# Nanobody designs against a Lachnoclostridium NTF2 family protein

A histidine in a loop is the landmark of this site, with aromatic side chains of the starting nanobody gathered around it. It belongs to the target, a nuclear transport factor 2 (NTF2) family protein from Lachnoclostridium. The binder is a 112-residue nanobody (VHH). Every structure and binding outcome described here is computed, not measured.

Target sequence: MLHTFIKDYYNTISFDRVEEWKEEALRDFFVRNAILFEYKDGIYHRKTIEEYVSEFTSLIKFHPECFEKGFQEKQVSVKIIENDIGMLVSSEYEKCYRISGKEIKEYGINNMSIVKEEGILKIACLIC

Starting nanobody: EVQLVESGGGLVQAGGSLRLSCVASGIVTSLKRMAWYRQPPGNERDWVATIVGEEPVYADSVKGRFTVSRDNAKNTLYLQMNSLEPEDTATYYCWDYDRMIWGQGTLVTVSS

A model of the two together, with the target as the first chain:
């Protein structure tokens, strides 16, 4: 089910301790040549899934003050358009973590293009 | 296209004070989540302080001696360093959590 796929995505990027972070598990949600765009300061920054995951792994490794109590992304809403050739998902989420005991909450949007690859749901494009 | 440039480093005697600046250049909508780090000679980069909104948090080693502030009108982050000790000798870097960029660093040397 598509709703379960989205829940599993958020559970996979979330962890209570840094040792639980599994780079490979997040990559498995994407097709090999997935295209990611991060929107910052009015510009879309194109990334591969490897770059995206590697940057997050680097943040965990070199900025431990941000991950003392883990890191959570929680689904807030989801809108789905499904047809014969694919699925479009717009999902709002809440990001939650702590910096030296101070709780930080942020809200974001993941826009996903989802395909079936040999019967398995995969993200082909992510805009976030 | 946003770049962070630190300044204000130099040589100071123990017990002295310095004020570091980190200026964001380019098209910047705001500086929200920022931090100071330092890298002592021959060592790894250590977290010094973070400011999120109006509320700073500090590493234990600098608490009570260092103060972080921000001037959003000037896109500038400040680190006021008082009661400096030789152990504070390091290259000081600013970091932007949202843009995931480092400044180039400014050297602070505290002599005894």
């Amino acid at each position: 089910m598509l709703h379960t796929f989205i829940k599993d995505y958020y559970n996979t990027i979330s962890f209570d301790r840094v040792e639980e972070w599994k780079e490979e598990a997040l990559r498995d949600f994407f097709v090999r040549n997935a295209i990611l765009f991060e929107y910052k300061d009015g510009i879309y920054h194109r990334k591969t899934i490897e770059e995206y995951v590697s940057e997050f792994t680097s943040l965990i490794k070199f900025h431990p003050e941000c991950f003392e109590k883990g890191f959570q992304e929680k689904q807030v809403s989801v809108k789905i358009i499904e047809n014969d050739i694919g699925m479009l998902v717009s999902s709002e989420y809440e990001k939650c973590y702590r910096i030296s005991g101070k709780e930080i909450k942020e809200y974001g949007i993941n826009n996903m293009s989802i395909v079936k690859e040999e019967g398995i749901l995969k993200i082909a494009c992510l805009i976030c | 296209e946003v770049q962070l440039v630190e300044s204000g480093g130099g040589l100071v005697q123990a017990g002295g004070s310095l004020r570091l600046s980190c200026v964001a250049s380019g098209i910047v909508t705001s500086l929200k989540r920022m931090a100071w780090y330092r890298q002592p000679p021959g060592n790894e980069r250590d977290w010094v302080a973070t400011i999120v909104g109006e509320e700073p948090v500090y590493a234990d080693s600098v608490k009570g001696r260092f103060t972080v502030s921000r001037d959003n009108a000037k896109n500038t982050l400040y680190l006021q360093m008082n009661s400096l000790e030789p152990e504070d000798t390091a290259t000081y870097y600013c970091w932007d959590y949202d843009r995931m960029i480092w400044g180039q660093g400014t050297l602070v040397t505290v002599s005894s």

Residues are numbered sequentially along each chain, not by an antibody scheme. Each design makes one substitution in the parent sequence, meaning the best design so far, and is compared with it.

At the start, the binder's Y37, W95 and W102 surround that histidine, target H63. Nearby, binder CDR2 lies against target I99, S100, K102 and I104, while binder R33 and R99 form salt bridges with target E106 and D41, respectively.

## 1. V52->F

V52->F vs. the parent sequence: weaker predicted binding. In CDR2, the binder's valine rests against I104 on a target strand. With phenylalanine, the complex has no reliably predicted arrangement, so new contacts cannot be read. The ring may be too bulky for this spot. Valine stays.

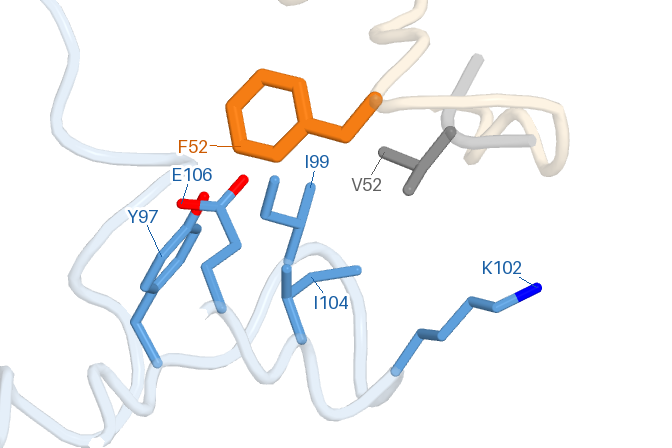
V52->F near target I99, I104 and E106, with the old side chain in gray, the new one in orange and target residues in blue. Here and below, any dashes link polar atoms that lie close in one sampled model; the text counts only contacts that most of the models share.

## 2. Y97->T

Consider Y97->T, which tends to worsen predicted binding. The binder's CDR3 tyrosine hydrogen bonds to target E65 and lies against C66, both in a helix. The threonine variant cannot be placed with confidence. Its short side chain probably cannot fill the ring's space, and it is not kept.

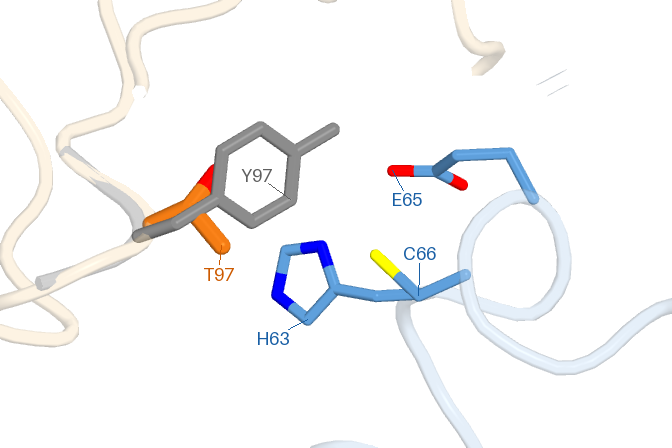
Y97->T laid onto the parent's pose, with target H63, E65 and C66.

## 3. Y97->H

Consequence of Y97->H: weakened binding in the prediction. Again the tyrosine's contacts with target E65 and C66 give way to an uncertain placement. Histidine is aromatic but smaller and more polar, which suggests that a ring alone is not enough. The parent is unchanged.

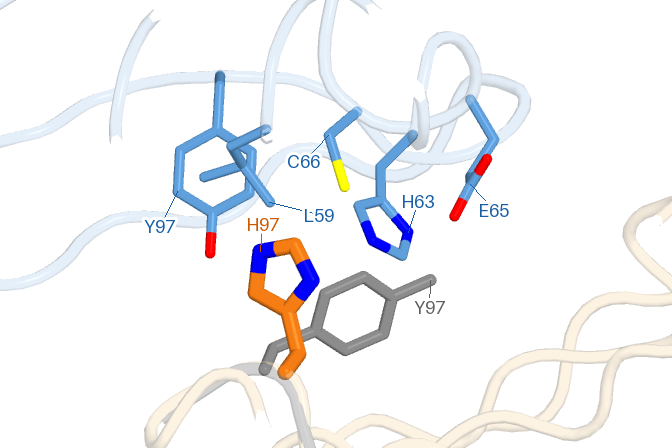
Y97->H laid onto the parent's pose, with target L59, H63, E65 and C66.

## 4. Y97->F

The Y97->F variant is predicted to bind the target better. Removing the hydroxyl gives up the hydrogen bond to target E65, but the ring keeps C66 and now meets H63. Binder V52 also gains contact with target E106. Nonpolar packing seems to be worth more here than the hydrogen bond. This design becomes the parent sequence.

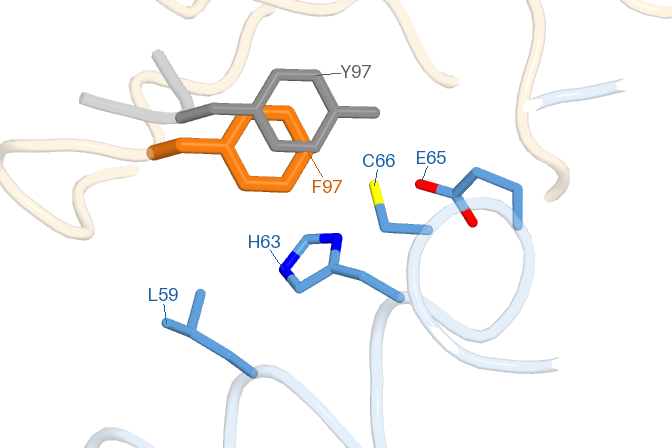
Y97->F with target L59, H63, E65 and C66.

## 5. T29->K

Incorporating T29->K is expected to leave affinity about the same. The CDR1 threonine touches target D41 and hydrogen bonds to it through both backbone and side chain. Lysine keeps the packing and backbone bond but loses the side-chain bond, while binder S30 adds a backbone bond to D41. These changes may offset each other, and no salt bridge appears. Threonine stays.

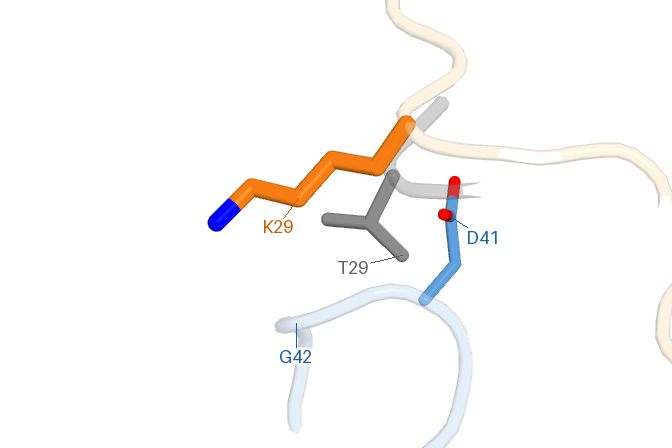
T29->K with target D41 and G42.

## 6. G53->N

G53->N vs. the parent sequence: stronger predicted binding. The CDR2 glycine has no consistent contact with the target, whereas asparagine just reaches target E106. Binder F97 also picks up target L59. An amide is a suitable partner for a carboxylate, but the contact is faint, so the benefit may come partly from how the interface settles. N53 joins F97 in the parent sequence.

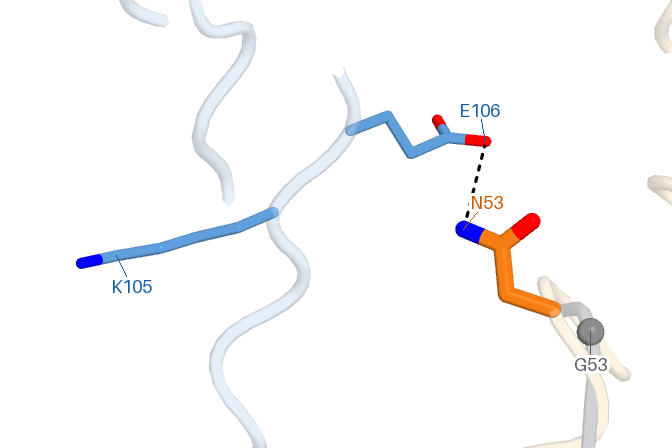
G53->N with target K105 and E106.

## 7. F97->W

Consider F97->W, which tends to worsen modelled binding. Tryptophan keeps phenylalanine's contacts with target L59, H63 and C66 and adds F67. Binder W95 gains target L59, and binder R33 gains a hydrogen bond to the target's own Y97. However, binder R33 and V52 lose their packing against target E106, and binder D98 loses its packing against target K40. The larger ring appears to improve its local fit at a cost elsewhere. F97 stays.

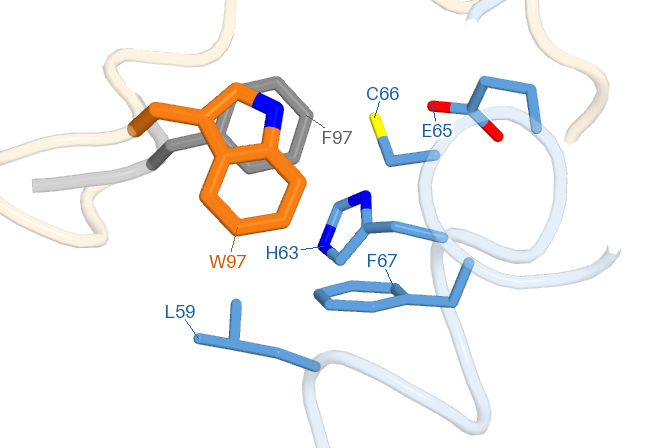
F97->W with target L59, H63, C66 and F67.

## 8. R33->N

Consequence of R33->N: greatly weakened predicted binding. The CDR1 arginine lies against target E106 and forms a salt bridge with it. Asparagine, shorter and neutral, touches target I99 instead, and the nanobody shifts position. Binder W47 loses target E65 and I99, T50 trades target I99 for S100, and I27 meets target I43. The salt bridge likely helps set the whole orientation, so arginine remains.

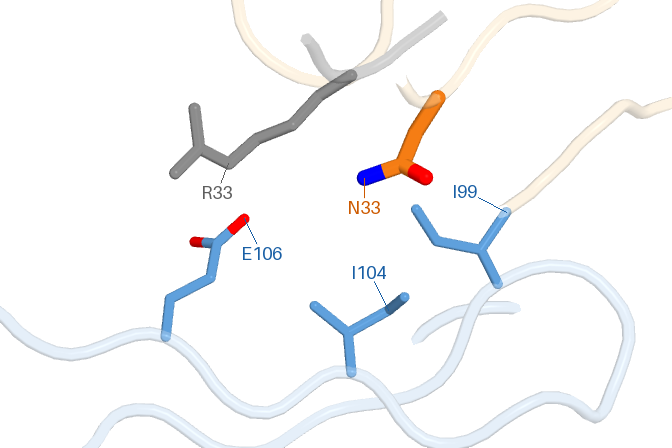
R33->N with target I99, I104 and E106.

## 9. V57->D

The V57->D variant is predicted to bind the target much worse. In the parent, this CDR2 valine sits against target I99 and K102. With aspartate, no dependable binding geometry emerges. Although a lysine is nearby, placing a charge against isoleucine is probably costly. The substitution is dropped.

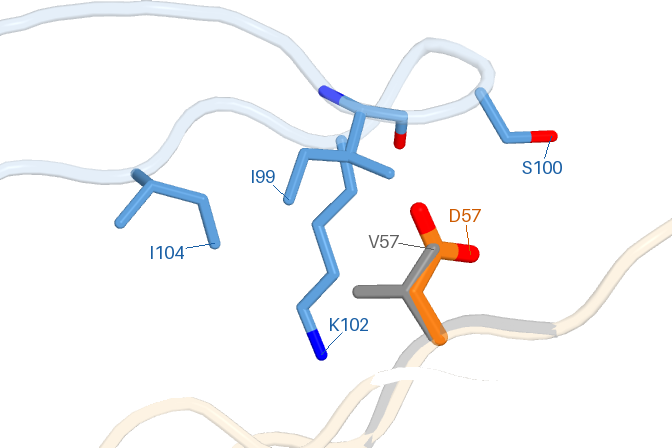
V57->D laid onto the parent's pose, with target I99, S100, K102 and I104.

## 10. T50->M

Incorporating T50->M is expected to reduce affinity. The CDR2 threonine contacts target I99, and methionine keeps that contact while extending to C66. Meanwhile, binder V52 loses target E106 and binder V57 loses target K102. The longer side chain may ease the rest of CDR2 away from the target. T50 stays.

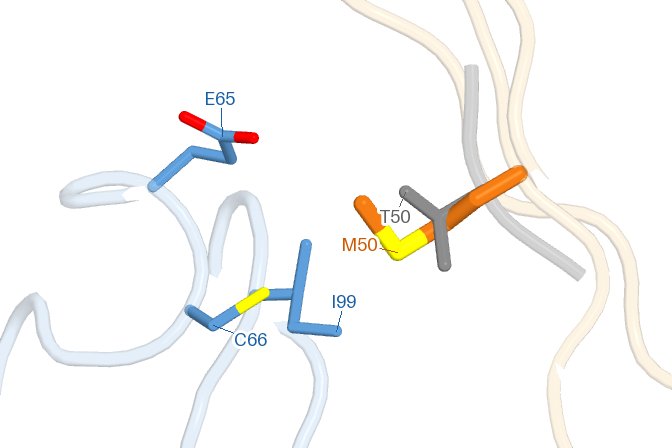
T50->M with target E65, C66 and I99.

## 11. V57->T

V57->T vs. the parent sequence: much weaker predicted binding. Threonine retains valine's contact with target I99 but loses K102, and binder W47 loses target S100. The two side chains have nearly the same shape, with a hydroxyl replacing a methyl. Together with the aspartate result, this points to polarity as the problem. Valine is retained.

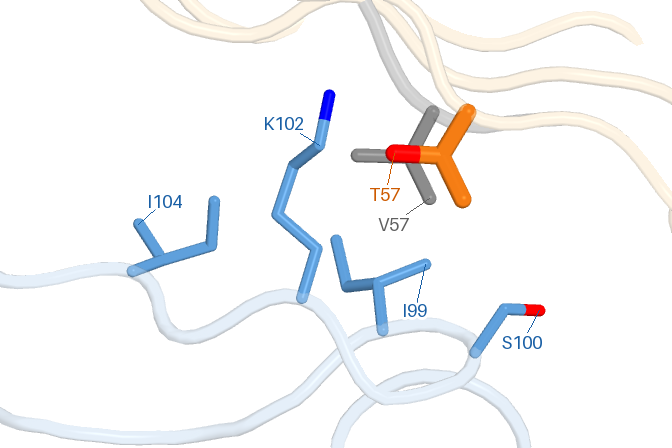
V57->T with target I99, S100, K102 and I104.

## 12. P56->K

Consider P56->K, which tends to improve predicted binding. The CDR2 proline makes a backbone hydrogen bond to target K102, whereas lysine only grazes that residue. Next door, binder E55 gains contact with target I104. The contacts do not readily explain the gain, though removing proline may let the loop settle differently. K56 is carried forward with N53 and F97.

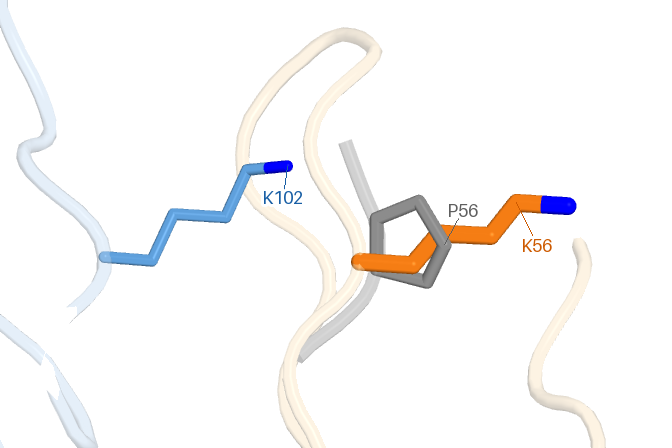
P56->K with target K102.

## 13. F97->I

Consequence of F97->I: greatly weakened binding in the model. Phenylalanine lies against target L59, H63 and C66, but the isoleucine variant finds no convincing placement. Hydrophobicity alone seems insufficient, perhaps because a branched chain cannot reproduce the ring's flat face and reach. The parent keeps F97.

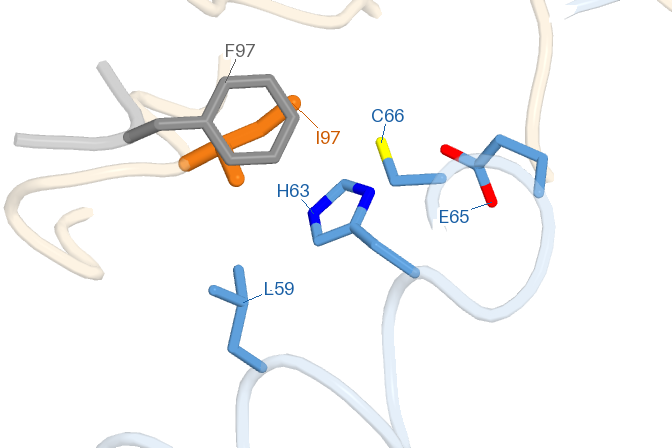
F97->I with target L59, H63, E65 and C66.

## 14. E54->D

The E54->D variant is predicted to bind the target about as well. Neither side chain makes a lasting target contact from this CDR2 position. Shortening it while keeping its charge presumably changes little at the interface. E54 stays.

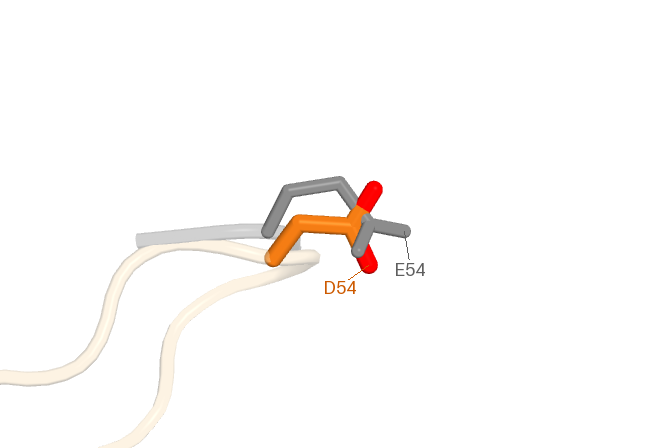
E54->D, with no target residue close enough to be drawn.

## 15. V57->I

Incorporating V57->I is not expected to alter affinity appreciably. Isoleucine touches target I99 and K102 just as valine does. Unlike aspartate and threonine, it keeps the position nonpolar, which appears to be the requirement. The extra carbon brings no clear benefit, so valine remains.

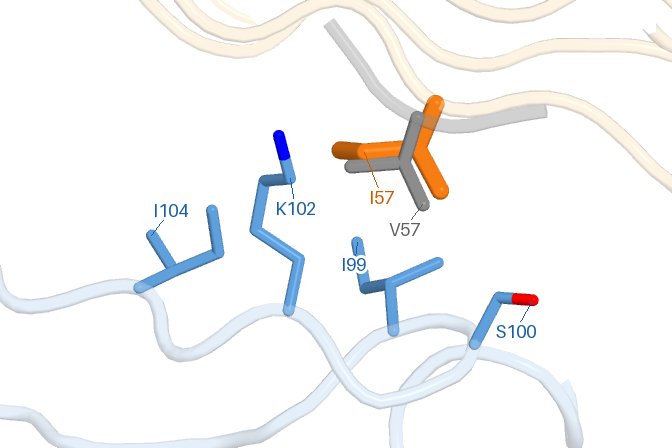
V57->I with target I99, S100, K102 and I104.

## 16. I27->T

I27->T vs. the parent sequence: roughly equivalent in predicted binding. The CDR1 isoleucine has no persistent target contact, and threonine only brushes target I43. The position seems too peripheral for this change in polarity to matter. The parent is unchanged.

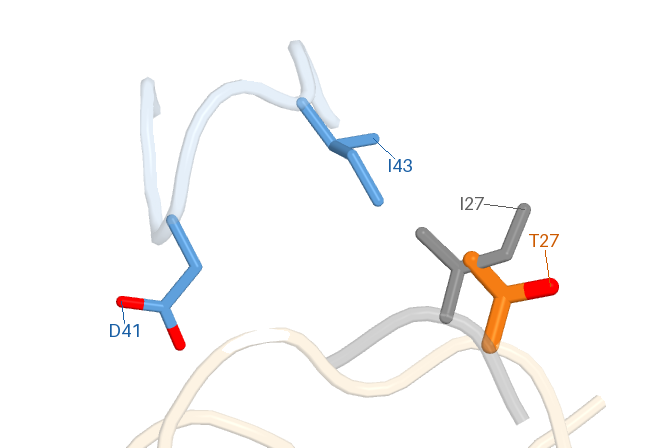
I27->T with target D41 and I43.

## 17. F97->N

Consider F97->N, which tends to worsen computed binding. Where phenylalanine contacts target L59, H63 and C66, asparagine keeps only a glancing touch on L59. A small polar amide probably leaves this patch poorly covered. Phenylalanine stays.

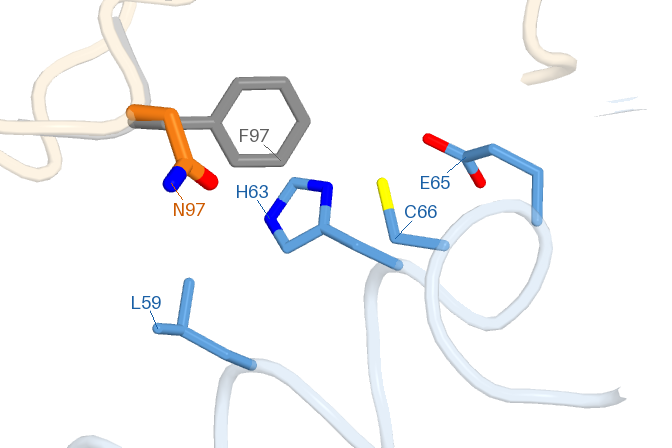
F97->N with target L59, H63, E65 and C66.

## The resulting design

The best design is G53->N/P56->K/Y97->F. It is predicted to bind far better than the starting nanobody, although its modelled interface is only moderately confident. In this model, binder N53 hydrogen bonds to target E106.

Final sequence: EVQLVESGGGLVQAGGSLRLSCVASGIVTSLKRMAWYRQPPGNERDWVATIVNEEKVYADSVKGRFTVSRDNAKNTLYLQMNSLEPEDTATYYCWDFDRMIWGQGTLVTVSS

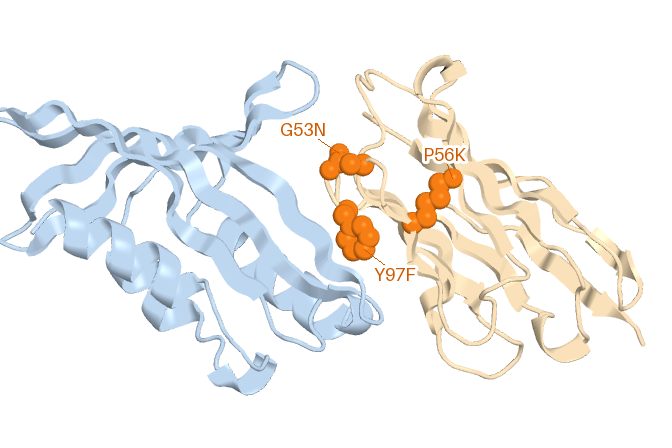
The whole final complex, with the target in pale blue, the binder in pale orange and side chains that differ from the start as orange spheres.

## What the target wants from a binder

Against target L59, H63 and C66, the predictions favor a flat, nonpolar ring at binder position 97. Phenylalanine does better than tyrosine or the larger tryptophan, and threonine, histidine, isoleucine and asparagine all lose ground. Binder Y37, W95 and W102 complete the aromatic setting of target H63, and W47 spans target E65, I99 and S100. These four were not varied, so their importance is inferred from contacts alone.

At target E106, the predictions favor a long, positive arginine at binder position 33, with asparagine at 53 as an additional polar partner. Other salt bridges, also untested, join binder E55 to target K102 and binder R99 to target D41.

Along target I99, K102 and I104, the predictions favor compact side chains: threonine at binder position 50, valine at 52, and nonpolar valine or isoleucine at 57. Lysine is preferred to proline at 56, for uncertain reasons. Binder positions 27, 29 and 54 tolerate the substitutions tried.

The changes to avoid, by these predictions, are polarity at binder position 57, loss of the arginine at 33, loss of the phenyl ring at 97, and extra bulk at 50, 52 or 97. A larger side chain can reach more of this target and still lower predicted affinity when contacts elsewhere are lost.